The target was the dinitrogenase iron-molybdenum cofactor biosynthesis domain-containing protein from Eubacteriales.

Target sequence: MAYKIAIASSDGKVVNQHFGHCRQFLIFENDETGRWKFVERRNTFPACKAGEHSEASMQYVVTLLEDCKAVAAAQIGLGAVQALTLAQIRAFCAVGLIEQVLEKVNETLNIKTES

Starting minibinder: SKLEELRELLLEFIDDMQDYQWSLYEQIKDKDEKFAKELMKMMKSVKKFKEMVKNTKMNDKNIKRFTSMSKRFQKEITDFFMRVYRKHLKQ

Structure prediction before any mutation:
Amino acid sequence: MAYKIAIASSDGKVVNQHFGHCRQFLIFENDETGRWKFVERRNTFPACKAGEHSEASMQYVVTLLEDCKAVAAAQIGLGAVQALTLAQIRAFCAVGLIEQVLEKVNETLNIKTES
Amino acid sequence: SKLEELRELLLEFIDDMQDYQWSLYEQIKDKDEKFAKELMKMMKSVKKFKEMVKNTKMNDKNIKRFTSMSKRFQKEITDFFMRVYRKHLKQ
Repeated sequence: MAYKIAIASSDGKVVNQHFGHCRQFLIFENDETGRWKFVERRNTFPACKAGEHSEASMQYVVTLLEDCKAVAAAQIGLGAVQALTLAQIRAFCAVGLIEQVLEKVNETLNIKTES
Repeated sequence: SKLEELRELLLEFIDDMQDYQWSLYEQIKDKDEKFAKELMKMMKSVKKFKEMVKNTKMNDKNIKRFTSMSKRFQKEITDFFMRVYRKHLKQ
């Protein structure tokens, strides 16, 4: 079955953003053959910036990504990981070229990609 | 317990960092000896951090300590990757 992954990236080339500070997530979908397709960009306000009540901002971002099986960010705090885990979203701390990060995420999750 | 659940999340986090570092090392080891040596030092430090997390009593003080250390490693790895990217991978 196809599944979606959210990528914390500002330039669409590298995963280099902090989960709590990023202003967008790029959504990719893995098909039954293991190929990745870009689905959309989801804009957001930072979950943890500017001293706003972080629980509400964190919940907004988690809800924004609720259809995703995983999220990859270069930096992510334990509080965010806990919130994502409660929503059954696997958090990956990963930095690199997006296609390489997607391959690594799929490799970790690949039990579900067999035909 | 809740604290042991945090240990497991942290260890999973560190495993992800190690997998990434190894993949990056394989990409650069034959392209840039200076970066490869620098990355190997970082990988050794992450390995020490992992052993510390495995073997240290989990209480509120140590969770705060490990969270701070994890944040520093994540930033260092990100900054290092961006240096490699700008020199070798950006097109």

All structures and effects on binding described here were computed, not measured.

The first candidate changed binder phenylalanine 81 to glycine and was predicted to diminish binding sharply. In the starting design, the initial reference, this helix 3 ring lay against the target's loop residues Val14, Val95 and Gly96. With glycine, the binder could not be placed reliably. Losing a large nonpolar side chain was the likely cause, though glycine may also have loosened the helix.

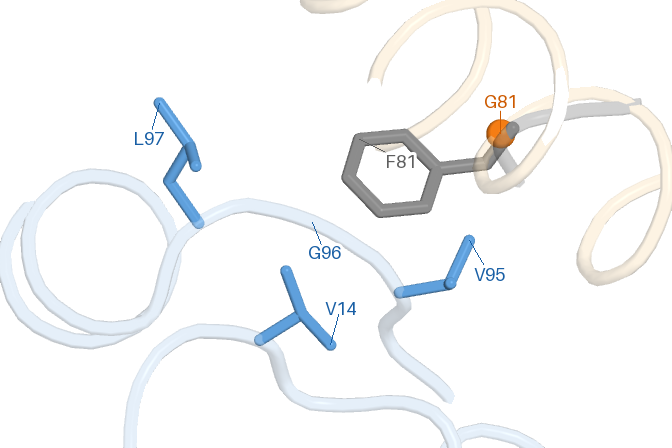
Phenylalanine 81 (gray) to glycine (orange), overlaid on the reference pose, with target Val14, Val95, Gly96 and Leu97 in blue. Dashes in these pictures mark polar contacts in a single prediction; a bond that most other predictions lack is treated as absent in the text.

Glutamine 74 to methionine, also in helix 3, was far inferior by the score. The glutamine had rested against target Gln75 and Cys93 and hydrogen-bonded to the backbone of Ile76. Methionine has a similar reach but no amide, so the missing bond may explain the result, although the candidate gave no trustworthy pose to inspect.

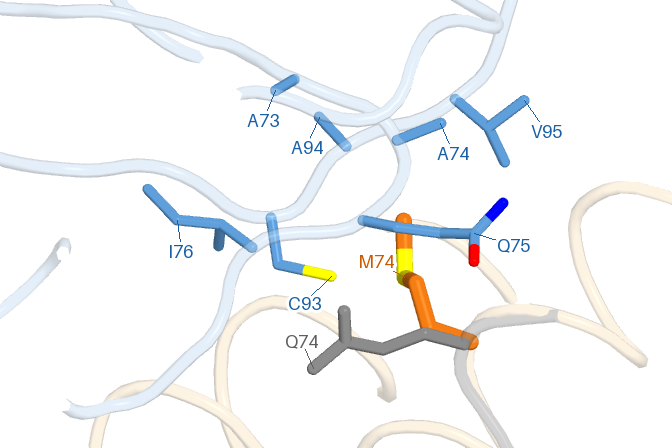
Glutamine 74 to methionine, overlaid on the reference pose, near target Gln75, Ile76 and Cys93.

Threonine 67 to aspartate was predicted to boost binding, and this candidate became the reference. From helix 3, threonine had only grazed target Leu78, whereas aspartate sat against it and hydrogen-bonded to its backbone. A carboxylate is a good partner for an exposed backbone NH, which plausibly accounted for the gain.

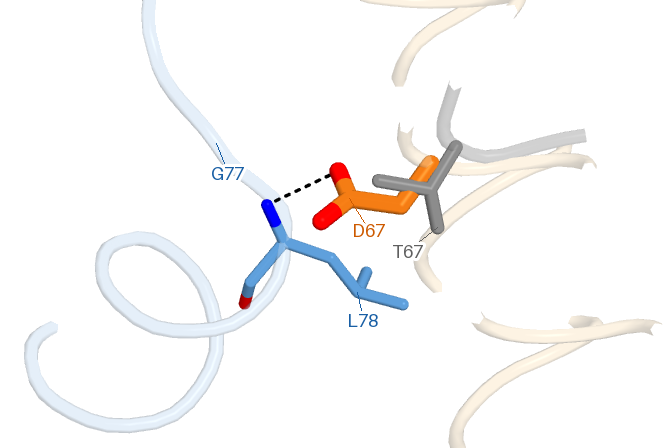
Threonine 67 to aspartate, beside target Gly77 and Leu78.

In helix 1, glutamate 12 to methionine was predicted to be advantageous and was carried forward. Methionine stayed against Arg90, on a target strand, but gave up glutamate's salt bridge to it. Meanwhile binder Leu9 reached target Leu78, and binder Phe13 traded target Cys93 for Gly77 and Leu78. This shift in neighboring packing may have outweighed the lost charge pair.

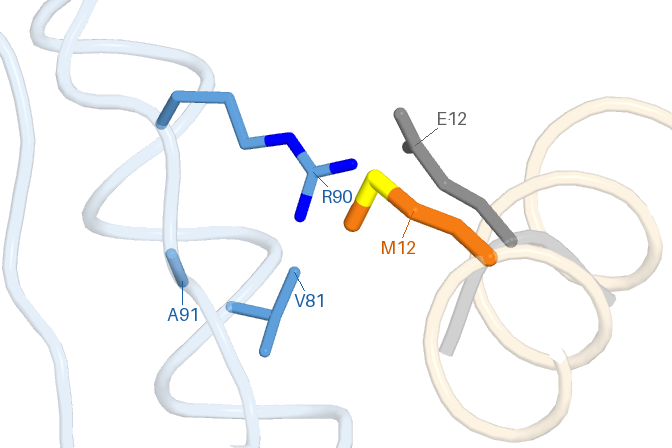
Glutamate 12 to methionine, with target Val81, Arg90 and Ala91.

Methionine 82 to alanine, in helix 3, was predicted to be tolerated, leaving the reference unchanged. Alanine lost the contact with target Asn16. Elsewhere, binder Ile77 met target Val95, and the recent shifts at binder Leu9 and Phe13 reversed. Either the gains offset the losses, or none of these contacts was decisive.

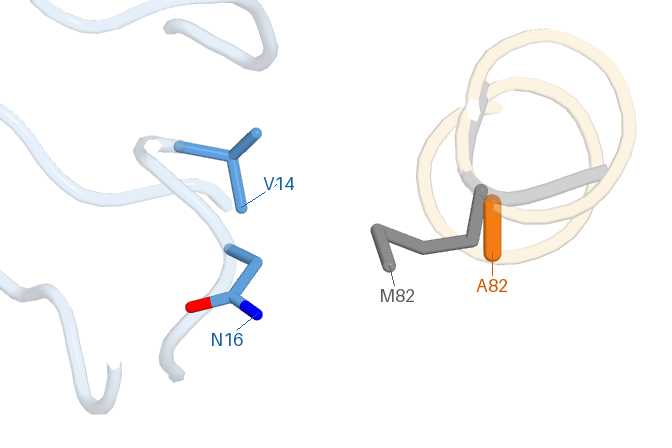
Methionine 82 to alanine, near target Val14 and Asn16.

Changing aspartate 16 to phenylalanine in helix 1 was predicted to be damaging. Aspartate had formed a salt bridge with target Arg90 and a hydrogen bond to the backbone of Cys93, while the ring simply leaned on target Phe92. Other losses included the bond from binder Asp67 to target Leu78. Aromatic packing apparently could not replace the polar interactions along this strand.

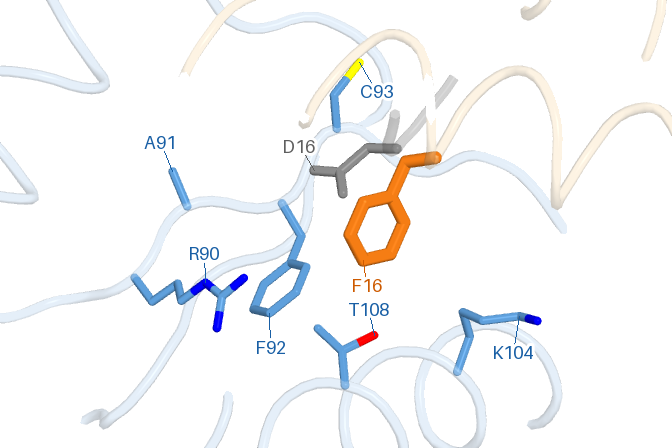
Aspartate 16 to phenylalanine, facing target Arg90, Phe92, Cys93 and Lys104.

Tyrosine 20 to serine, a turn further along helix 1, was far superior by the score and gave the next reference. In the preceding reference, the tyrosine had lain against target Ala94, Val101 and Lys104. Serine instead hydrogen-bonded to the backbone of target Val95. Either that bond or relief from a bulky ring could have helped, and this comparison alone could not separate them.

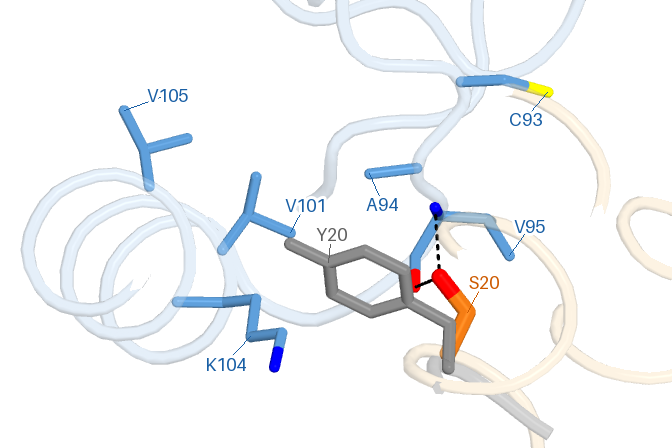
Tyrosine 20 to serine, among target Ala94, Val95, Val101 and Lys104.

Lysine 71 to methionine made no appreciable difference to the score and was not kept. The helix 3 lysine had barely reached target Gly77, whereas methionine settled against target His18, Gln75 and Ile76. The contacts did not explain why this extra packing brought no benefit.

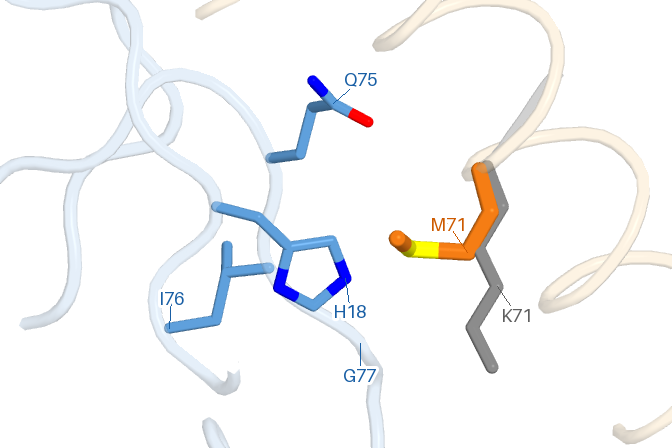
Lysine 71 to methionine, with target His18, Gln75, Ile76 and Gly77.

Phenylalanine 81 to methionine was predicted to be severely damaging. Methionine retained target Val95 but lost Val14 and Gly96, and neighboring binder Met82 came away from target Asn16. Hydrophobicity alone seemed insufficient here, probably because a flexible chain could not span the two target loops as a broad, flat ring did.

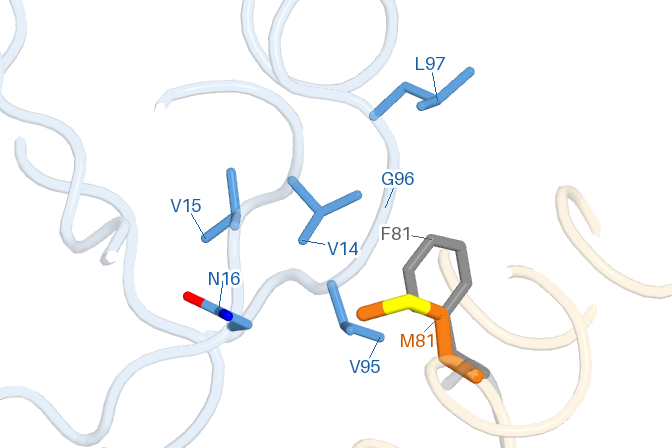
Phenylalanine 81 to methionine, near target Val14, Asn16, Val95 and Gly96.

With phenylalanine 81 to tyrosine, predicted binding was essentially unchanged, so phenylalanine stayed. Tyrosine kept target Val95 and Gly96, lost Val14 and added a hydrogen bond to the backbone of Leu97. Binder Thr78 and Met82 both lost touch with target Asn16. The result supported the idea that the aromatic ring was what mattered.

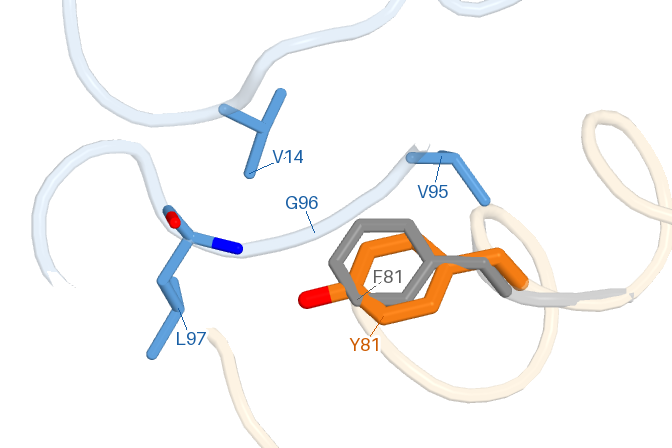
Phenylalanine 81 to tyrosine, beside target Val14, Val95, Gly96 and Leu97.

Methionine 12 to glutamine scored about level with the reference and was not adopted. Both side chains lay along target Arg90. Because polar glutamine served as well as methionine, the earlier gain at this position may have come from removing glutamate's charge more than from adding hydrophobic surface.

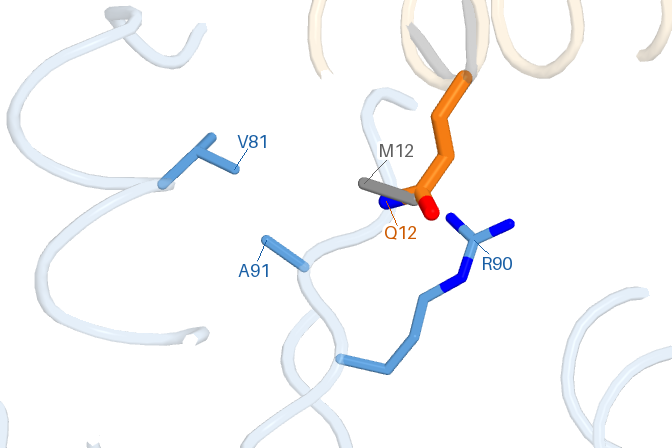
Methionine 12 to glutamine, with target Val81, Arg90 and Ala91.

The candidate carrying phenylalanine 81 to asparagine was markedly inferior by the score. Of the ring's target partners, only Val95 remained. Binder Tyr85 also exchanged target Val14 for Gly96, and binder Thr78 lost target Asn16. A short, polar amide presumably covered this largely nonpolar patch poorly.

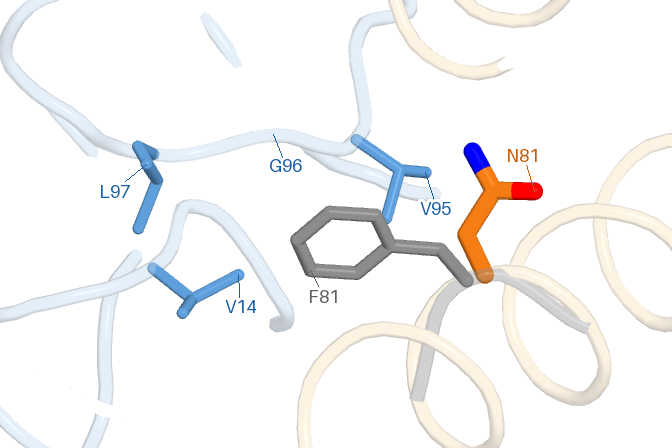
Phenylalanine 81 to asparagine, facing target Val14, Val95, Gly96 and Leu97.

Aspartate 16 to methionine was predicted to diminish binding. Methionine preserved the packing against target Phe92 and Cys93, but neither the Arg90 salt bridge nor the bond to the Cys93 backbone. Binder Met12 and Phe13 lost contacts too. As with phenylalanine at this position, a nonpolar group seemed a poor exchange for the carboxylate.

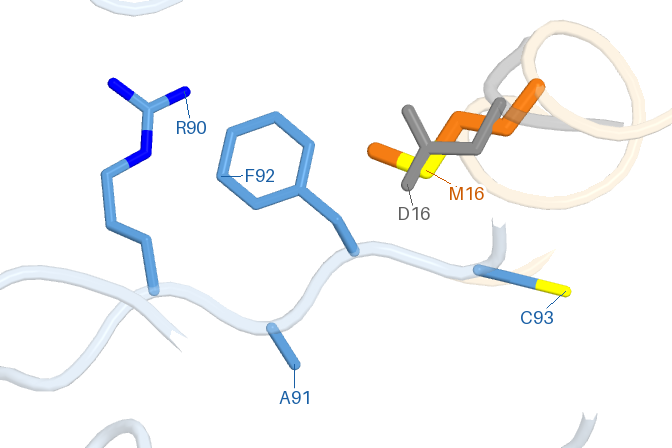
Aspartate 16 to methionine, alongside target Arg90, Phe92 and Cys93.

Phenylalanine 13 to methionine, in helix 1, was superior by the score and entered the reference. The ring had touched target Gly77, Leu78 and Val81, and methionine kept the latter two while reaching Ile76 in place of Gly77. Binder Met17 and Ser20 gained packing against target Cys93 and Val95, respectively, suggesting that a slimmer side chain let the helix seat more closely.

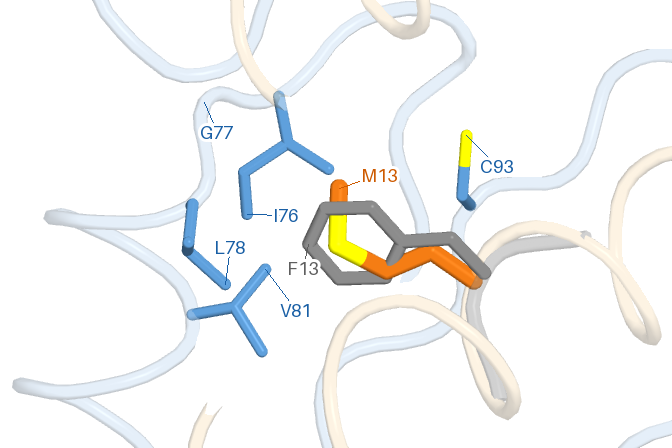
Phenylalanine 13 to methionine, among target Ile76, Gly77, Leu78 and Val81.

Near the end of helix 3, tyrosine 85 to phenylalanine was predicted to be tolerated but was not retained. Either ring rested on target Val14 and Leu97, so the hydroxyl appeared to contribute little.

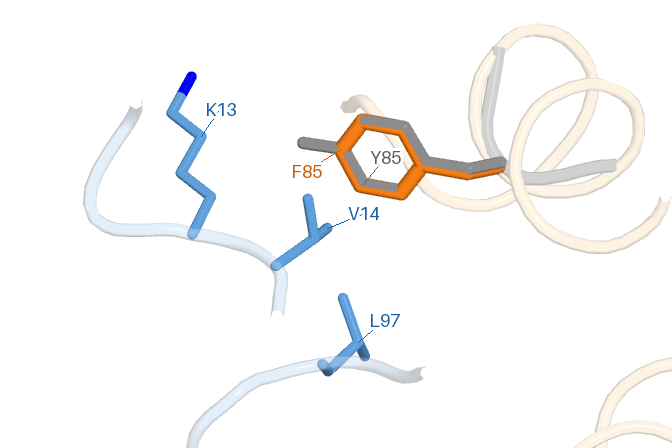
Tyrosine 85 to phenylalanine, near target Lys13, Val14 and Leu97.

Leucine 9 to phenylalanine left predicted binding about where it was, and leucine remained. From helix 1, both residues met Leu78, Val81, Gln82 and Thr85 on a target helix. The larger ring found no new partner, and binder Met13 lost target Leu78, so leucine probably covered this surface adequately already.

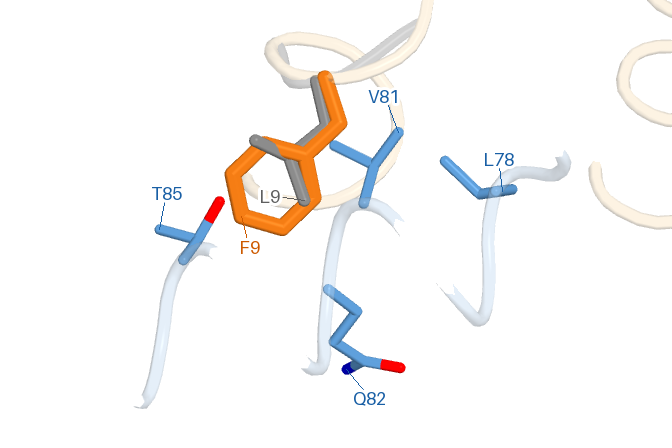
Leucine 9 to phenylalanine, with target Leu78, Val81, Gln82 and Thr85.

Methionine 13 to leucine was neither superior nor inferior by the score, and the reference stood. Leucine kept target Val81 but lost Ile76 and Leu78, and the added packing by binder Met17 and Ser20 disappeared. Those contacts therefore did not fully explain methionine's advantage over phenylalanine, and simply having a less bulky side chain may have mattered more.

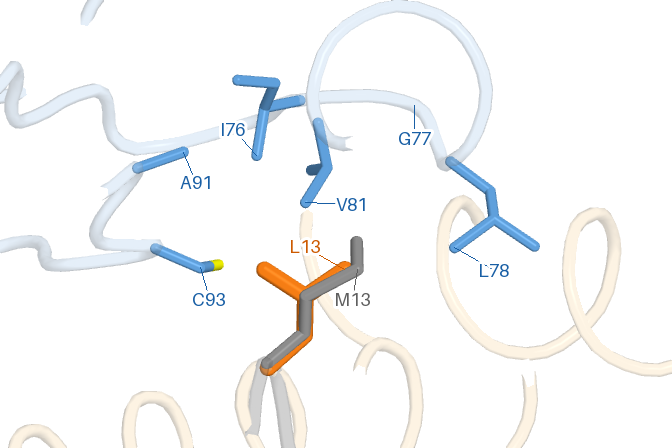
Methionine 13 to leucine, beside target Ile76, Leu78, Val81 and Cys93.

Lysine 75 to glutamate was predicted to be neutral and was set aside. Both versions of this helix 3 residue only brushed target Gln75, consistent with a peripheral site where even a charge reversal had little effect.

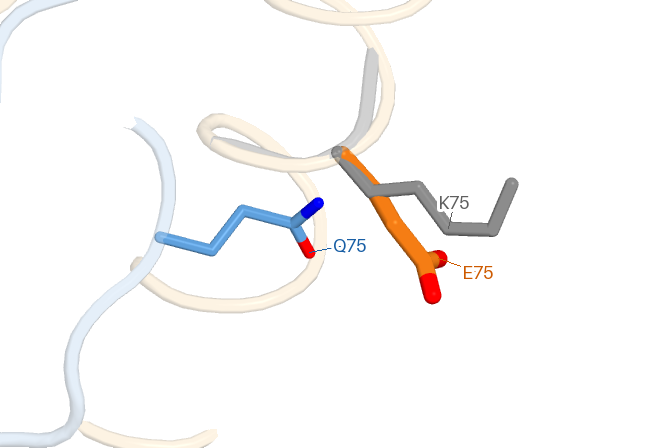
Lysine 75 to glutamate, next to target Gln75.

Serine 20 to alanine was predicted to be tolerated, and serine was kept. Alanine made only glancing contact with target Val95 and lacked the hydrogen bond to its backbone, while binder Met17 lost target Cys93. Since the bond appeared dispensable, the large gain from replacing tyrosine most likely came from removing bulk.

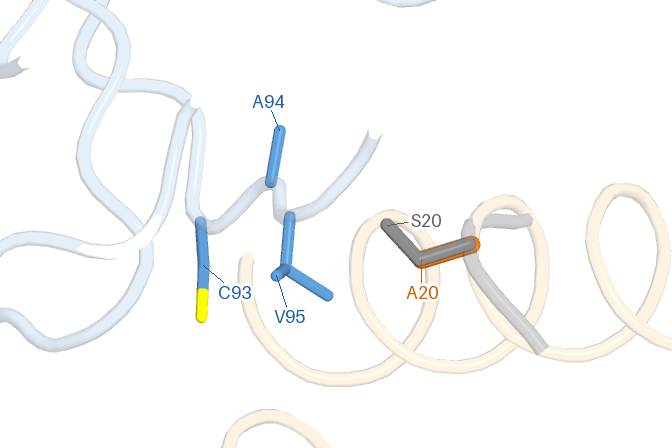
Serine 20 to alanine, near target Cys93, Ala94 and Val95.

The best design overall combined threonine 67 to aspartate, glutamate 12 to methionine, tyrosine 20 to serine and phenylalanine 13 to methionine. With these substitutions it was far superior to the start by the score, and its interface was modelled with confidence.

Final sequence: SKLEELRELLLMMIDDMQDSQWSLYEQIKDKDEKFAKELMKMMKSVKKFKEMVKNTKMNDKNIKRFDSMSKRFQKEITDFFMRVYRKHLKQ

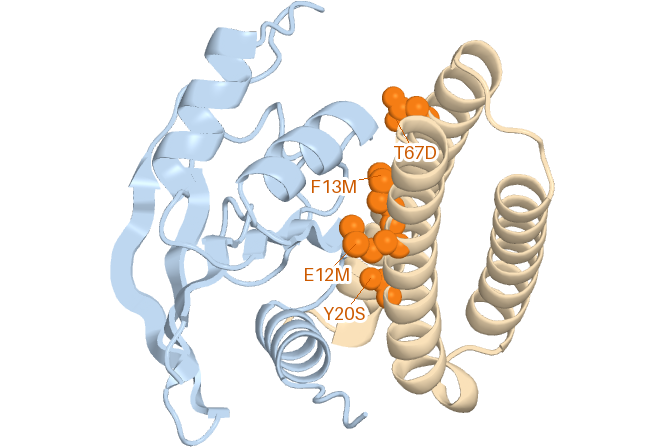
The final complex, with the target in pale blue, the binder in pale orange and the side chains that differ from the start as orange spheres.

Against this target, the predictions favored a binder anchored by an aromatic ring and well-placed polar groups. Binder position 81 needed phenylalanine or tyrosine against the target loop at Val95 and Gly96. Binder Asp16 supplied a carboxylate for target Arg90 and the Cys93 backbone, and in the final model for Lys104 as well. Binder Gln74 and Asp67 hydrogen-bonded to the target backbone at Ile76 and Leu78, respectively.

Along binder helix 1, the preferred side chains were uncharged at 12 (methionine or glutamine), aliphatic at 13 (methionine or leucine) and small at 20 (serine or alanine). The substitutions tried at binder positions 9, 71, 75, 82 and 85 made little difference. The predictions argued against removing the ring at 81, putting nonpolar residues at 16 or 74, or crowding 13 and 20 with aromatic side chains.